# Mutating a minibinder against a Bacillus cereus ADP-ribosyltransferase

Our target was an ADP-ribosyltransferase from Bacillus cereus.

Target sequence: MIVYERQQVLIGRHARTENLRKSQERGREEEIKGRKALGEHLDRQLEDNNAGEVVTYTSSEGHLTRPDSIGRNDKVEIDLVHDHKHKMGEKEQTIHNDRQMRAEREMLEDKNGSHIVTISSDKPDLNGIPLHPRPSGPLAKESDIFYTDPNSGKLTRKWENNTRLPGGGR

Starting binder: MTEEQKEAKEMQKIILPILRSLRRKRFATRRIGEASGSDLIKEQAHTIILEIIKVEQKLNNSMAFHQDIIDQ

Predicted starting complex, target first:
Amino acid sequence: MIVYERQQVLIGRHARTENLRKSQERGREEEIKGRKALGEHLDRQLEDNNAGEVVTYTSSEGHLTRPDSIGRNDKVEIDLVHDHKHKMGEKEQTIHNDRQMRAEREMLEDKNGSHIVTISSDKPDLNGIPLHPRPSGPLAKESDIFYTDPNSGKLTRKWENNTRLPGGGR
Amino acid sequence: MTEEQKEAKEMQKIILPILRSLRRKRFATRRIGEASGSDLIKEQAHTIILEIIKVEQKLNNSMAFHQDIIDQ
């Protein structure tokens, strides 16, 4: 472990590390709520893949992923892969159908399995402009998207893809 | 890039095609089991799939191990 040559840099790194730690803590807090709310909605027990012995997966595209939650069927095959996306920022963001999302769907060992994304945001809509993230059209087509409320910890709605998002095409 | 990082990348190049092949064989085994009218064949297909998954898990752990080295 390297300790001594870092003293002046450590003051700056400590501030940055502390901000990152707080953001990771908020994300983990909402992930836990999202897993619980999703499990209650589905009447299923979901594995916390950020605790204990974790499951990683390397996709056929070579992308390494570790989803937040896993569900297994009676044959112990993965039939549910879940990731939670929490945002603290003040502008709308799009969650795309990227390599991570494709890799998570590839993890499904059951053909009838589900890839699910839960979403939360610390910022309410401002003047009618939504500030929480939205799925792109391609993501919402391939995955189930739900929202949770940071205050109640409950599912508030399911995304119904009746309108393409701005910039959607991925 | 250190020599160790280069070696980790080489290991990943060996492992990735193996994972791709195991995935294909797992799916082929599942198709046979699902199409079969024999409970014995279905049970054997499930057993084989579980063993393939165990090997995939070990290789995915190795991919992650080598990725940590690369990311140093």
């Amino acid at each position: 472990m390297i300790v001594y040559e870092r003293q002046q840099v450590l003051i700056g790194r400590h501030a940055r590390t502390e901000n990152l730690r707080k953001s990771q803590e908020r994300g983990r807090e909402e992930e836990i709520k999202g897993r619980k709310a999703l499990g209650e909605h589905l009447d299923r027990q979901l594995e916390d893949n950020n605790a204990g012995e974790v499951v990683t997966y390397t996709s056929s595209e070579g992308h390494l992923t570790r989803p937040d939650s896993i569900g297994r069927n009676d044959k112990v095959e993965i039939d549910l892969v879940h990731d939670h996306k929490h945002k603290m920022g003040e502008k709308e963001q799009t969650i795309h159908n990227d390599r991570q999302m494709r890799a998570e769907r590839e993890m499904l060992e059951d053909k009838n399995g589900s890839h699910i994304v839960t979403i939360s945001s610390d910022k309410p809509d401002l003047n009618g402009i939504p500030l929480h993230p939205r799925p792109s059209g391609p993501l919402a087509k391939e995955s189930d998207i739900f929202y949770t409320d940071p205050n109640s910890g409950k599912l508030t709605r399911k995304w119904e893809n009746n309108t393409r998002l701005p910039g959607g095409g991925r | 890039m250190t020599e160790e990082q280069k070696e980790a990348k080489e290991m990943q190049k060996i492992i990735l095609p193996i994972l791709r092949s195991l995935r294909r064989k797992r799916f082929a085994t599942r198709r046979i089991g699902e199409a079969s009218g024999s409970d014995l064949i279905k049970e054997q297909a499930h057993t084989i799939i579980l063993e393939i998954i165990k090997v995939e898990q070990k290789l995915n752990n190795s991919m992650a191990f080598h990725q940590d080295i690369i990311d140093q």

Every structure and binding effect here was predicted by computation, and none was measured in an experiment.

## 1. E34D

We began with E34D, in the binder's first helix, and predicted affinity held about steady. The glutamate had rested against target K111 and formed a salt bridge with it. The shorter aspartate gave up the packing but kept the charge pair. The parent sequence remained the starting design.

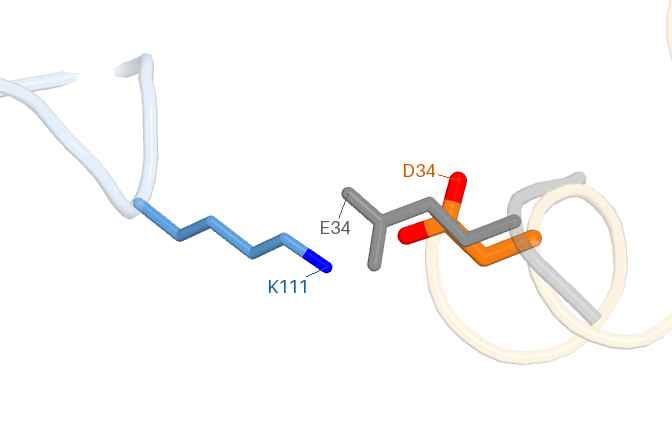
E34D beside target K111, with the old side chain gray, the new one orange and the target blue. Throughout, dashed lines are the polar contacts of just the one model drawn; only those that persist from model to model count as bonds in the text.

## 2. F27K/Q57N

With F27K/Q57N, predicted affinity rose, giving us a new parent sequence. In helix 1, F27 had made no lasting contact, whereas lysine formed a salt bridge with target E109 and lay against target D110. Binder R23 and R26 also gained salt bridges to this acidic patch, although binder R30 and I53 lost contacts with target E109. Position 57, in helix 2, had no stable contact before or after. The lysine looks like the reason, but the mutations came together.

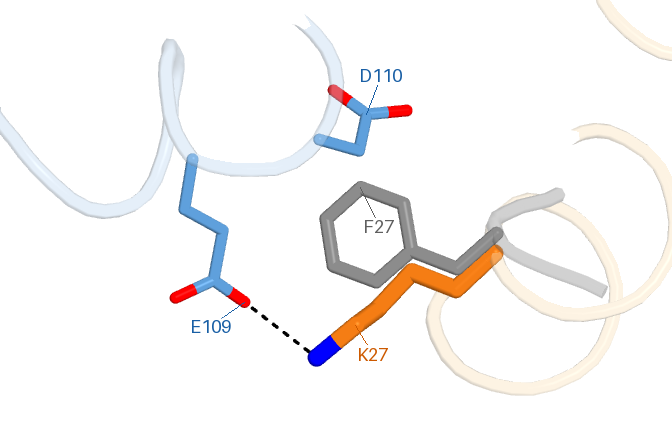
F27K with target E109 and D110.

## 3. R20Q/R30H

The calculation strongly disfavored R20Q/R30H. Binder R20 had hydrogen-bonded to the backbone of target S60, and binder R30 had formed salt bridges with target E77 and D110. Both replacements are shorter and largely uncharged, so they may have broken those links, but the candidate had no reliable pose to inspect.

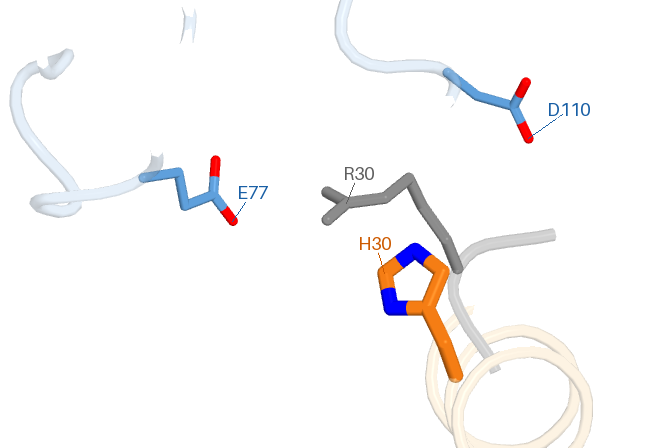
R30H with target E77 and D110.

## 4. L16S/L19K/H46Q

Predicted affinity fell sharply for L16S/L19K/H46Q. In helix 1, L16 had covered target G62 and L19 had grazed target T58. In helix 2, H46 had leaned on target K75 and E77, hydrogen-bonding to the latter. Losing two greasy side chains and a ring could all have mattered, but the model could not place this binder with confidence, and we cannot divide the blame.

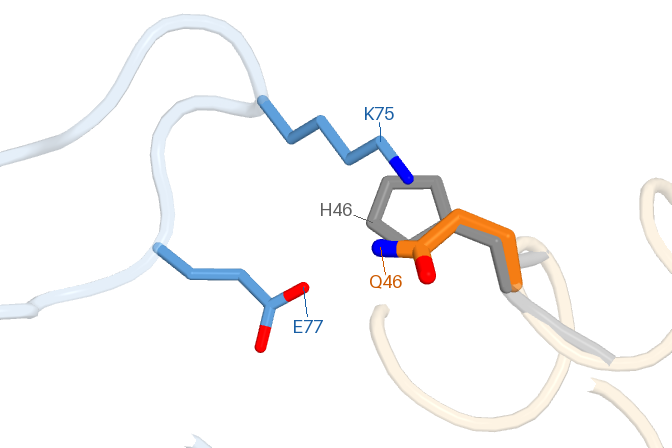
H46Q near target K75 and E77, with the candidate laid onto the parent's pose.

## 5. R23K/N60S/N61V

Next came R23K/N60S/N61V, which the calculation favored, so it became the parent sequence. Binder R23 had paired with target E106 and E109. Lysine kept the E106 salt bridge and added hydrogen bonds to target Y57 and the backbone of target T58.

In helix 2, the new S60 preserved the asparagine's packing on target T56 and Y57 and its hydrogen bonds to target T58, while losing a backbone bond to T56. Position 61 stayed marginal. Elsewhere, binder N57 gained a bond to the target T56 backbone and binder A64 met target L64, while binder R26 let go of target D110. A closer fit along the target strand may explain the gain, though no single mutation can claim it.

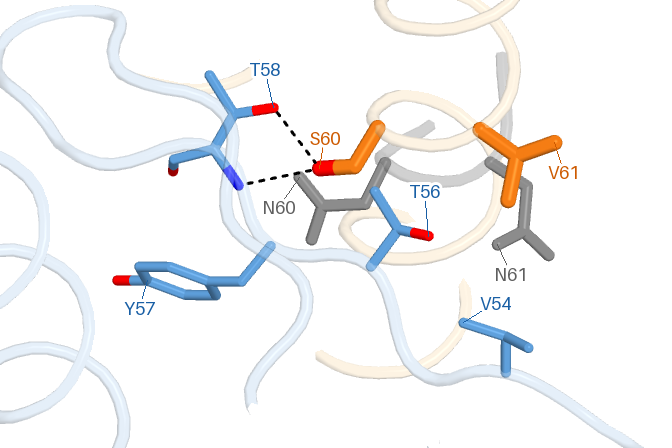
N60S and N61V with target V54, T56, Y57 and T58.

## 6. I53T

I53T raised predicted affinity and was carried forward. This helix 2 isoleucine had only brushed target E109, and threonine made no persistent contact. The changes lay elsewhere: binder R26 regained its salt bridge to target D110 and binder K27 settled against target E109, though binder H46 lost its hydrogen bond. Perhaps a smaller, more polar residue suited these charged surroundings.

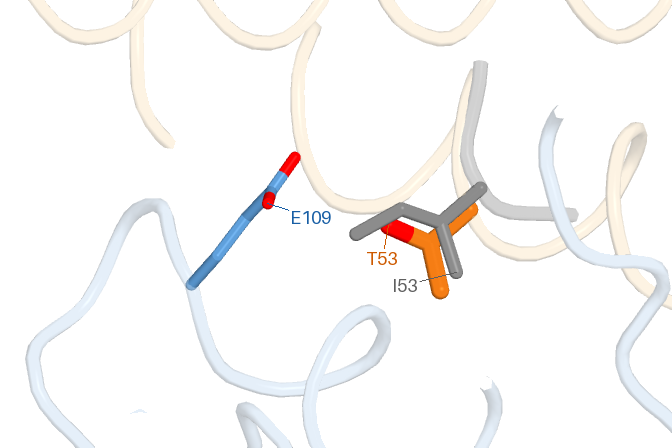
I53T beside target E109.

## 7. N57G

For N57G, predicted affinity fell. The asparagine had hydrogen-bonded to the backbone of target T56, which glycine hardly reached, and binder K23 lost its bond to target Y57. Glycine also tends to loosen helices. We kept N57.

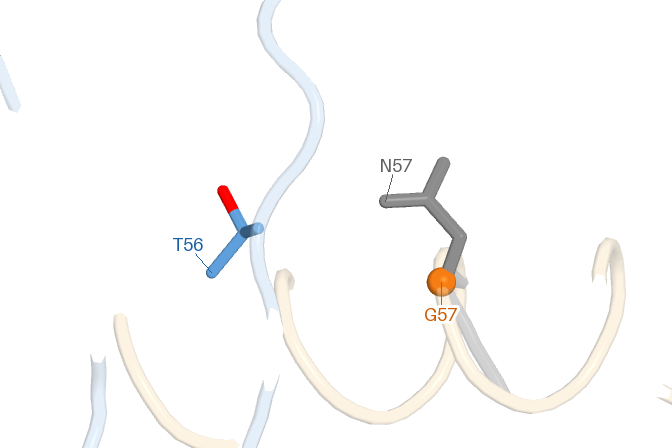
N57G beside target T56, with the old binder laid onto the new pose.

## 8. I49L

Even the conservative I49L, in helix 2, was disfavored by the calculation. Both side chains merely skimmed target E77, so the local contacts offer no explanation. Binder K23 again lost its hydrogen bond to target Y57, which might reflect a small shift in the fit.

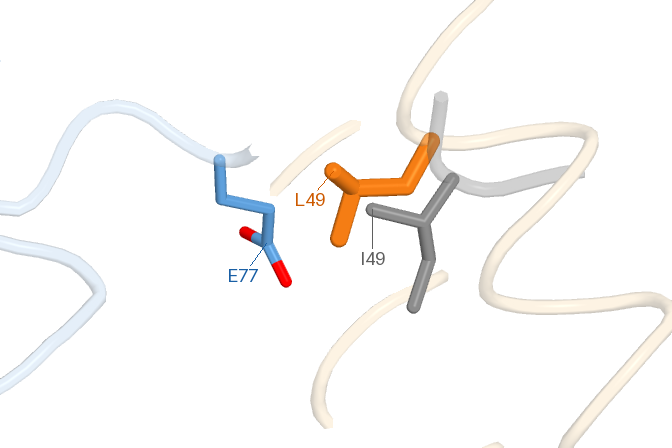
I49L beside target E77.

## 9. N57A

Back at binder position 57, N57A sent predicted affinity steeply down. Like glycine, alanine could not hydrogen-bond through its side chain to target T56. Since alanine suits helices well, the missing bond is the likelier shared cause, although the contacts do not tell us why alanine fared worse than glycine.

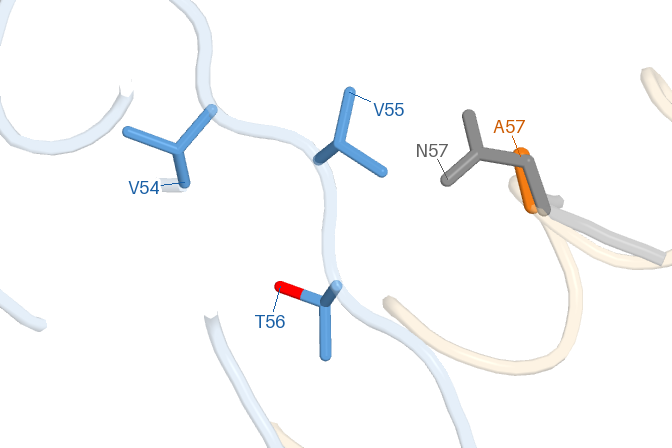
N57A with target V54, V55 and T56.

## 10. R30A

R30A brought a large fall in predicted affinity and left no dependable pose. The arginine had spanned target E77 and D110 and bonded to the D110 backbone, despite the like charge of target K111 nearby. A methyl group can do none of that. Here we had a lone mutation, so the loss pointed directly to binder R30.

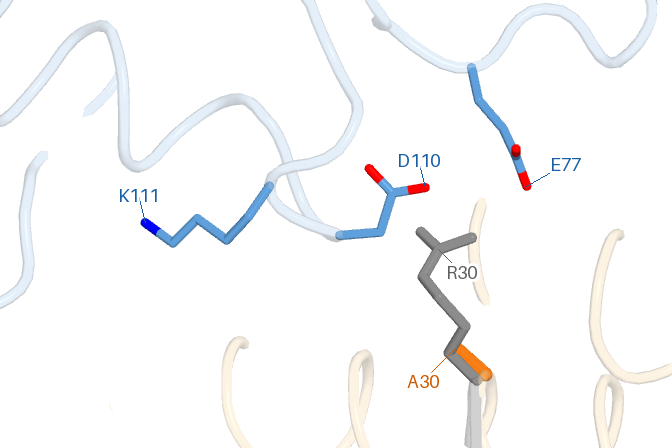
R30A with target E77, D110 and K111.

## 11. R30K/L50I

R30K/L50I was also heavily disfavored by the calculation, with the binder's placement uncertain. Lysine kept the charge but lacked arginine's broad guanidinium group, which can engage several oxygens at once. Binder L50 had only lightly touched target K75 and E77. I would suspect position 30, though L50I may have contributed.

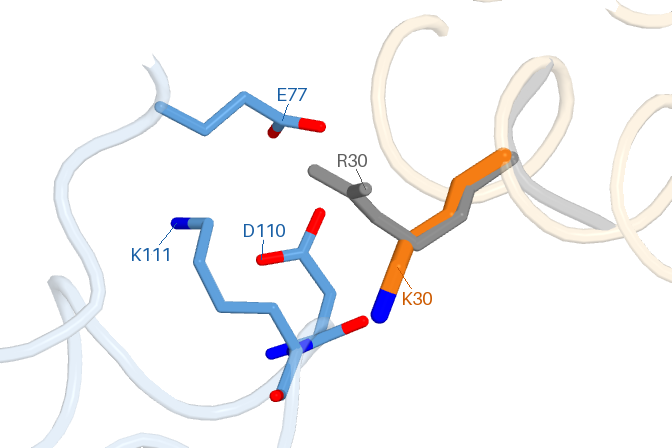
R30K near target E77, D110 and K111, with the candidate laid onto the parent's pose.

## 12. A64P

Predicted affinity plunged with A64P, and no convincing pose emerged. Binder A64 had nestled against target L64. Proline lacks the backbone NH that a helix relies on, so it probably distorted this part of helix 2.

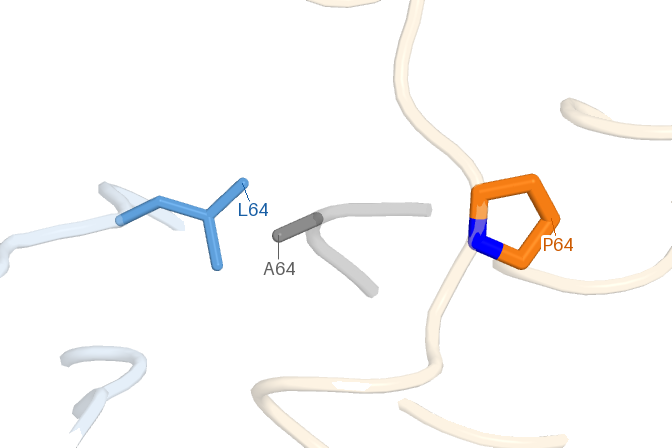
A64P near target L64, with the candidate laid onto the parent's pose.

## 13. N57Q

N57Q, a return to the starting residue, left predicted affinity essentially unchanged. Glutamine kept the bond to the target T56 backbone, added one to the target V54 backbone and rested on target V55. So either amide served here, which hints that F27K drove the gain in candidate 2. The parent sequence retained N57.

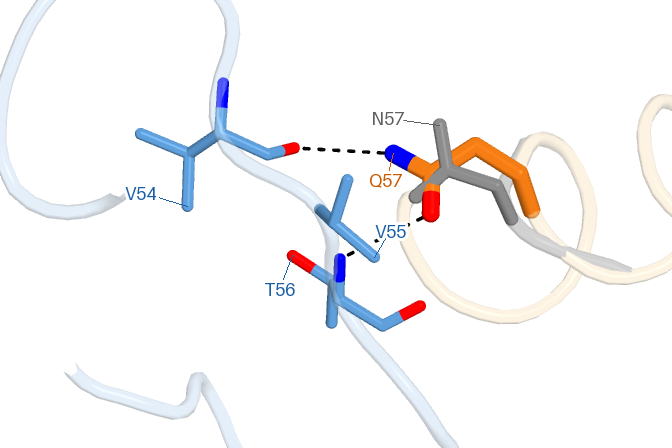
N57Q with target V54, V55 and T56.

## 14. I49R

The calculation neither favored nor disfavored I49R. Arginine turned a glancing contact with target E77 into a salt bridge, and binder T53 gained a hydrogen bond to target E109. But binder R26 lost its salt bridge to target D110, and binder R20 and K27 lost some packing. The gains and losses seemingly cancelled, and I49 stayed.

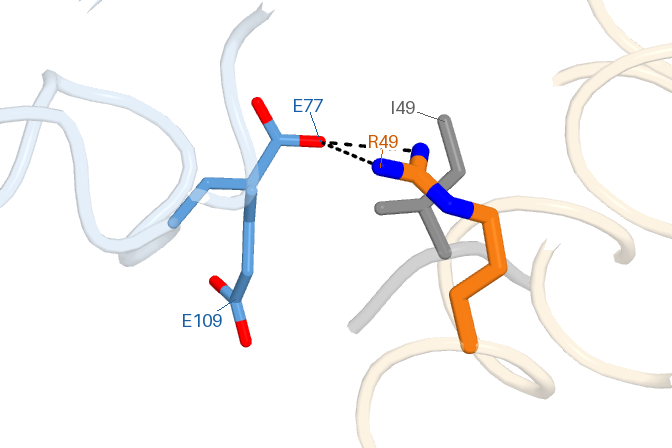
I49R with target E77 and E109.

## 15. R20Y/K27I

R20Y/K27I lowered predicted affinity. Tyrosine still lay against target S60 but lacked arginine's bond to its backbone. Isoleucine still touched target D110 but could not pair with target E109. Binder K23 turned to E109, abandoning its bonds to target Y57 and T58, and binder L16 left target G62. Packing apparently could not replace the polar links, and the candidate was dropped.

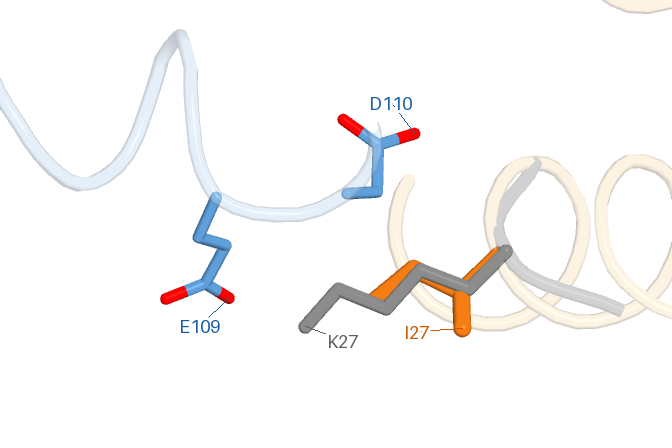
K27I with target E109 and D110.

## 16. S62E

With S62E, predicted affinity rose, and the mutation was kept. Neither side chain at this helix 2 position held a contact with the target, though binder H46 recovered its hydrogen bond to target E77. Glutamate may have steadied the helix, but the contacts do not establish a cause.

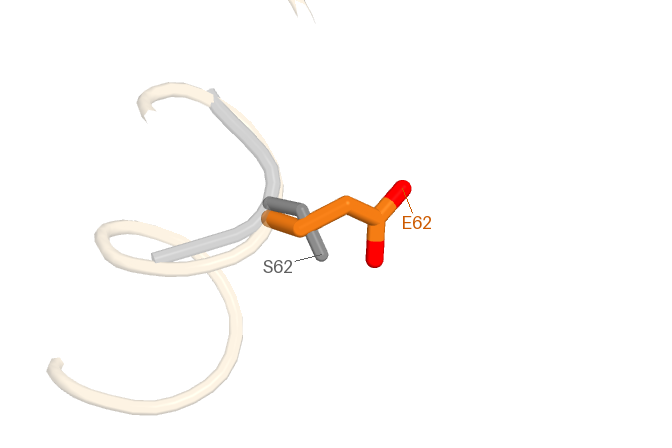
S62E, with no target residue close enough to be drawn.

## What this target wants

Candidate 16 was the best design, with a confidently modelled interface and predicted affinity far above the start. It carried R23K/F27K/I53T/Q57N/N60S/N61V/S62E.

Final binder: MTEEQKEAKEMQKIILPILRSLKRKRKATRRIGEASGSDLIKEQAHTIILEITKVENKLSVEMAFHQDIIDQ

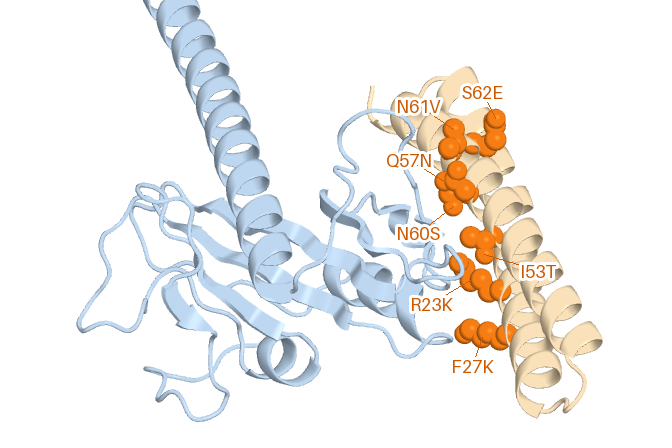
The final complex, with the target pale blue, the binder pale orange and side chains that differ from the start as orange spheres.

The predictions favored positive side chains on helix 1 facing the target's acids: binder K23 at target E106, K27 at E109, R26 at D110 and, above all, R30 between E77 and D110. Every candidate that replaced R30 fared far worse.

Along target T56 to S60, they favored hydrogen bonds to the backbone, supplied by binder R20, K23, S60 and an amide at position 57. Binder H46 met target K75 and E77. Nonpolar packing completed the site, with binder L16 on target G62, L19 on T58, and M63 and A64 on L64, though most of these residues were never tested alone. Without direct contact, threonine at binder position 53 and glutamate at 62 were also favored.

The calculations argued against glycine or alanine at binder position 57, leucine at 49, proline at 64, and trading both R20 and K27 for hydrophobic residues. And as I49R showed us, a new salt bridge need not raise predicted affinity when other contacts give way.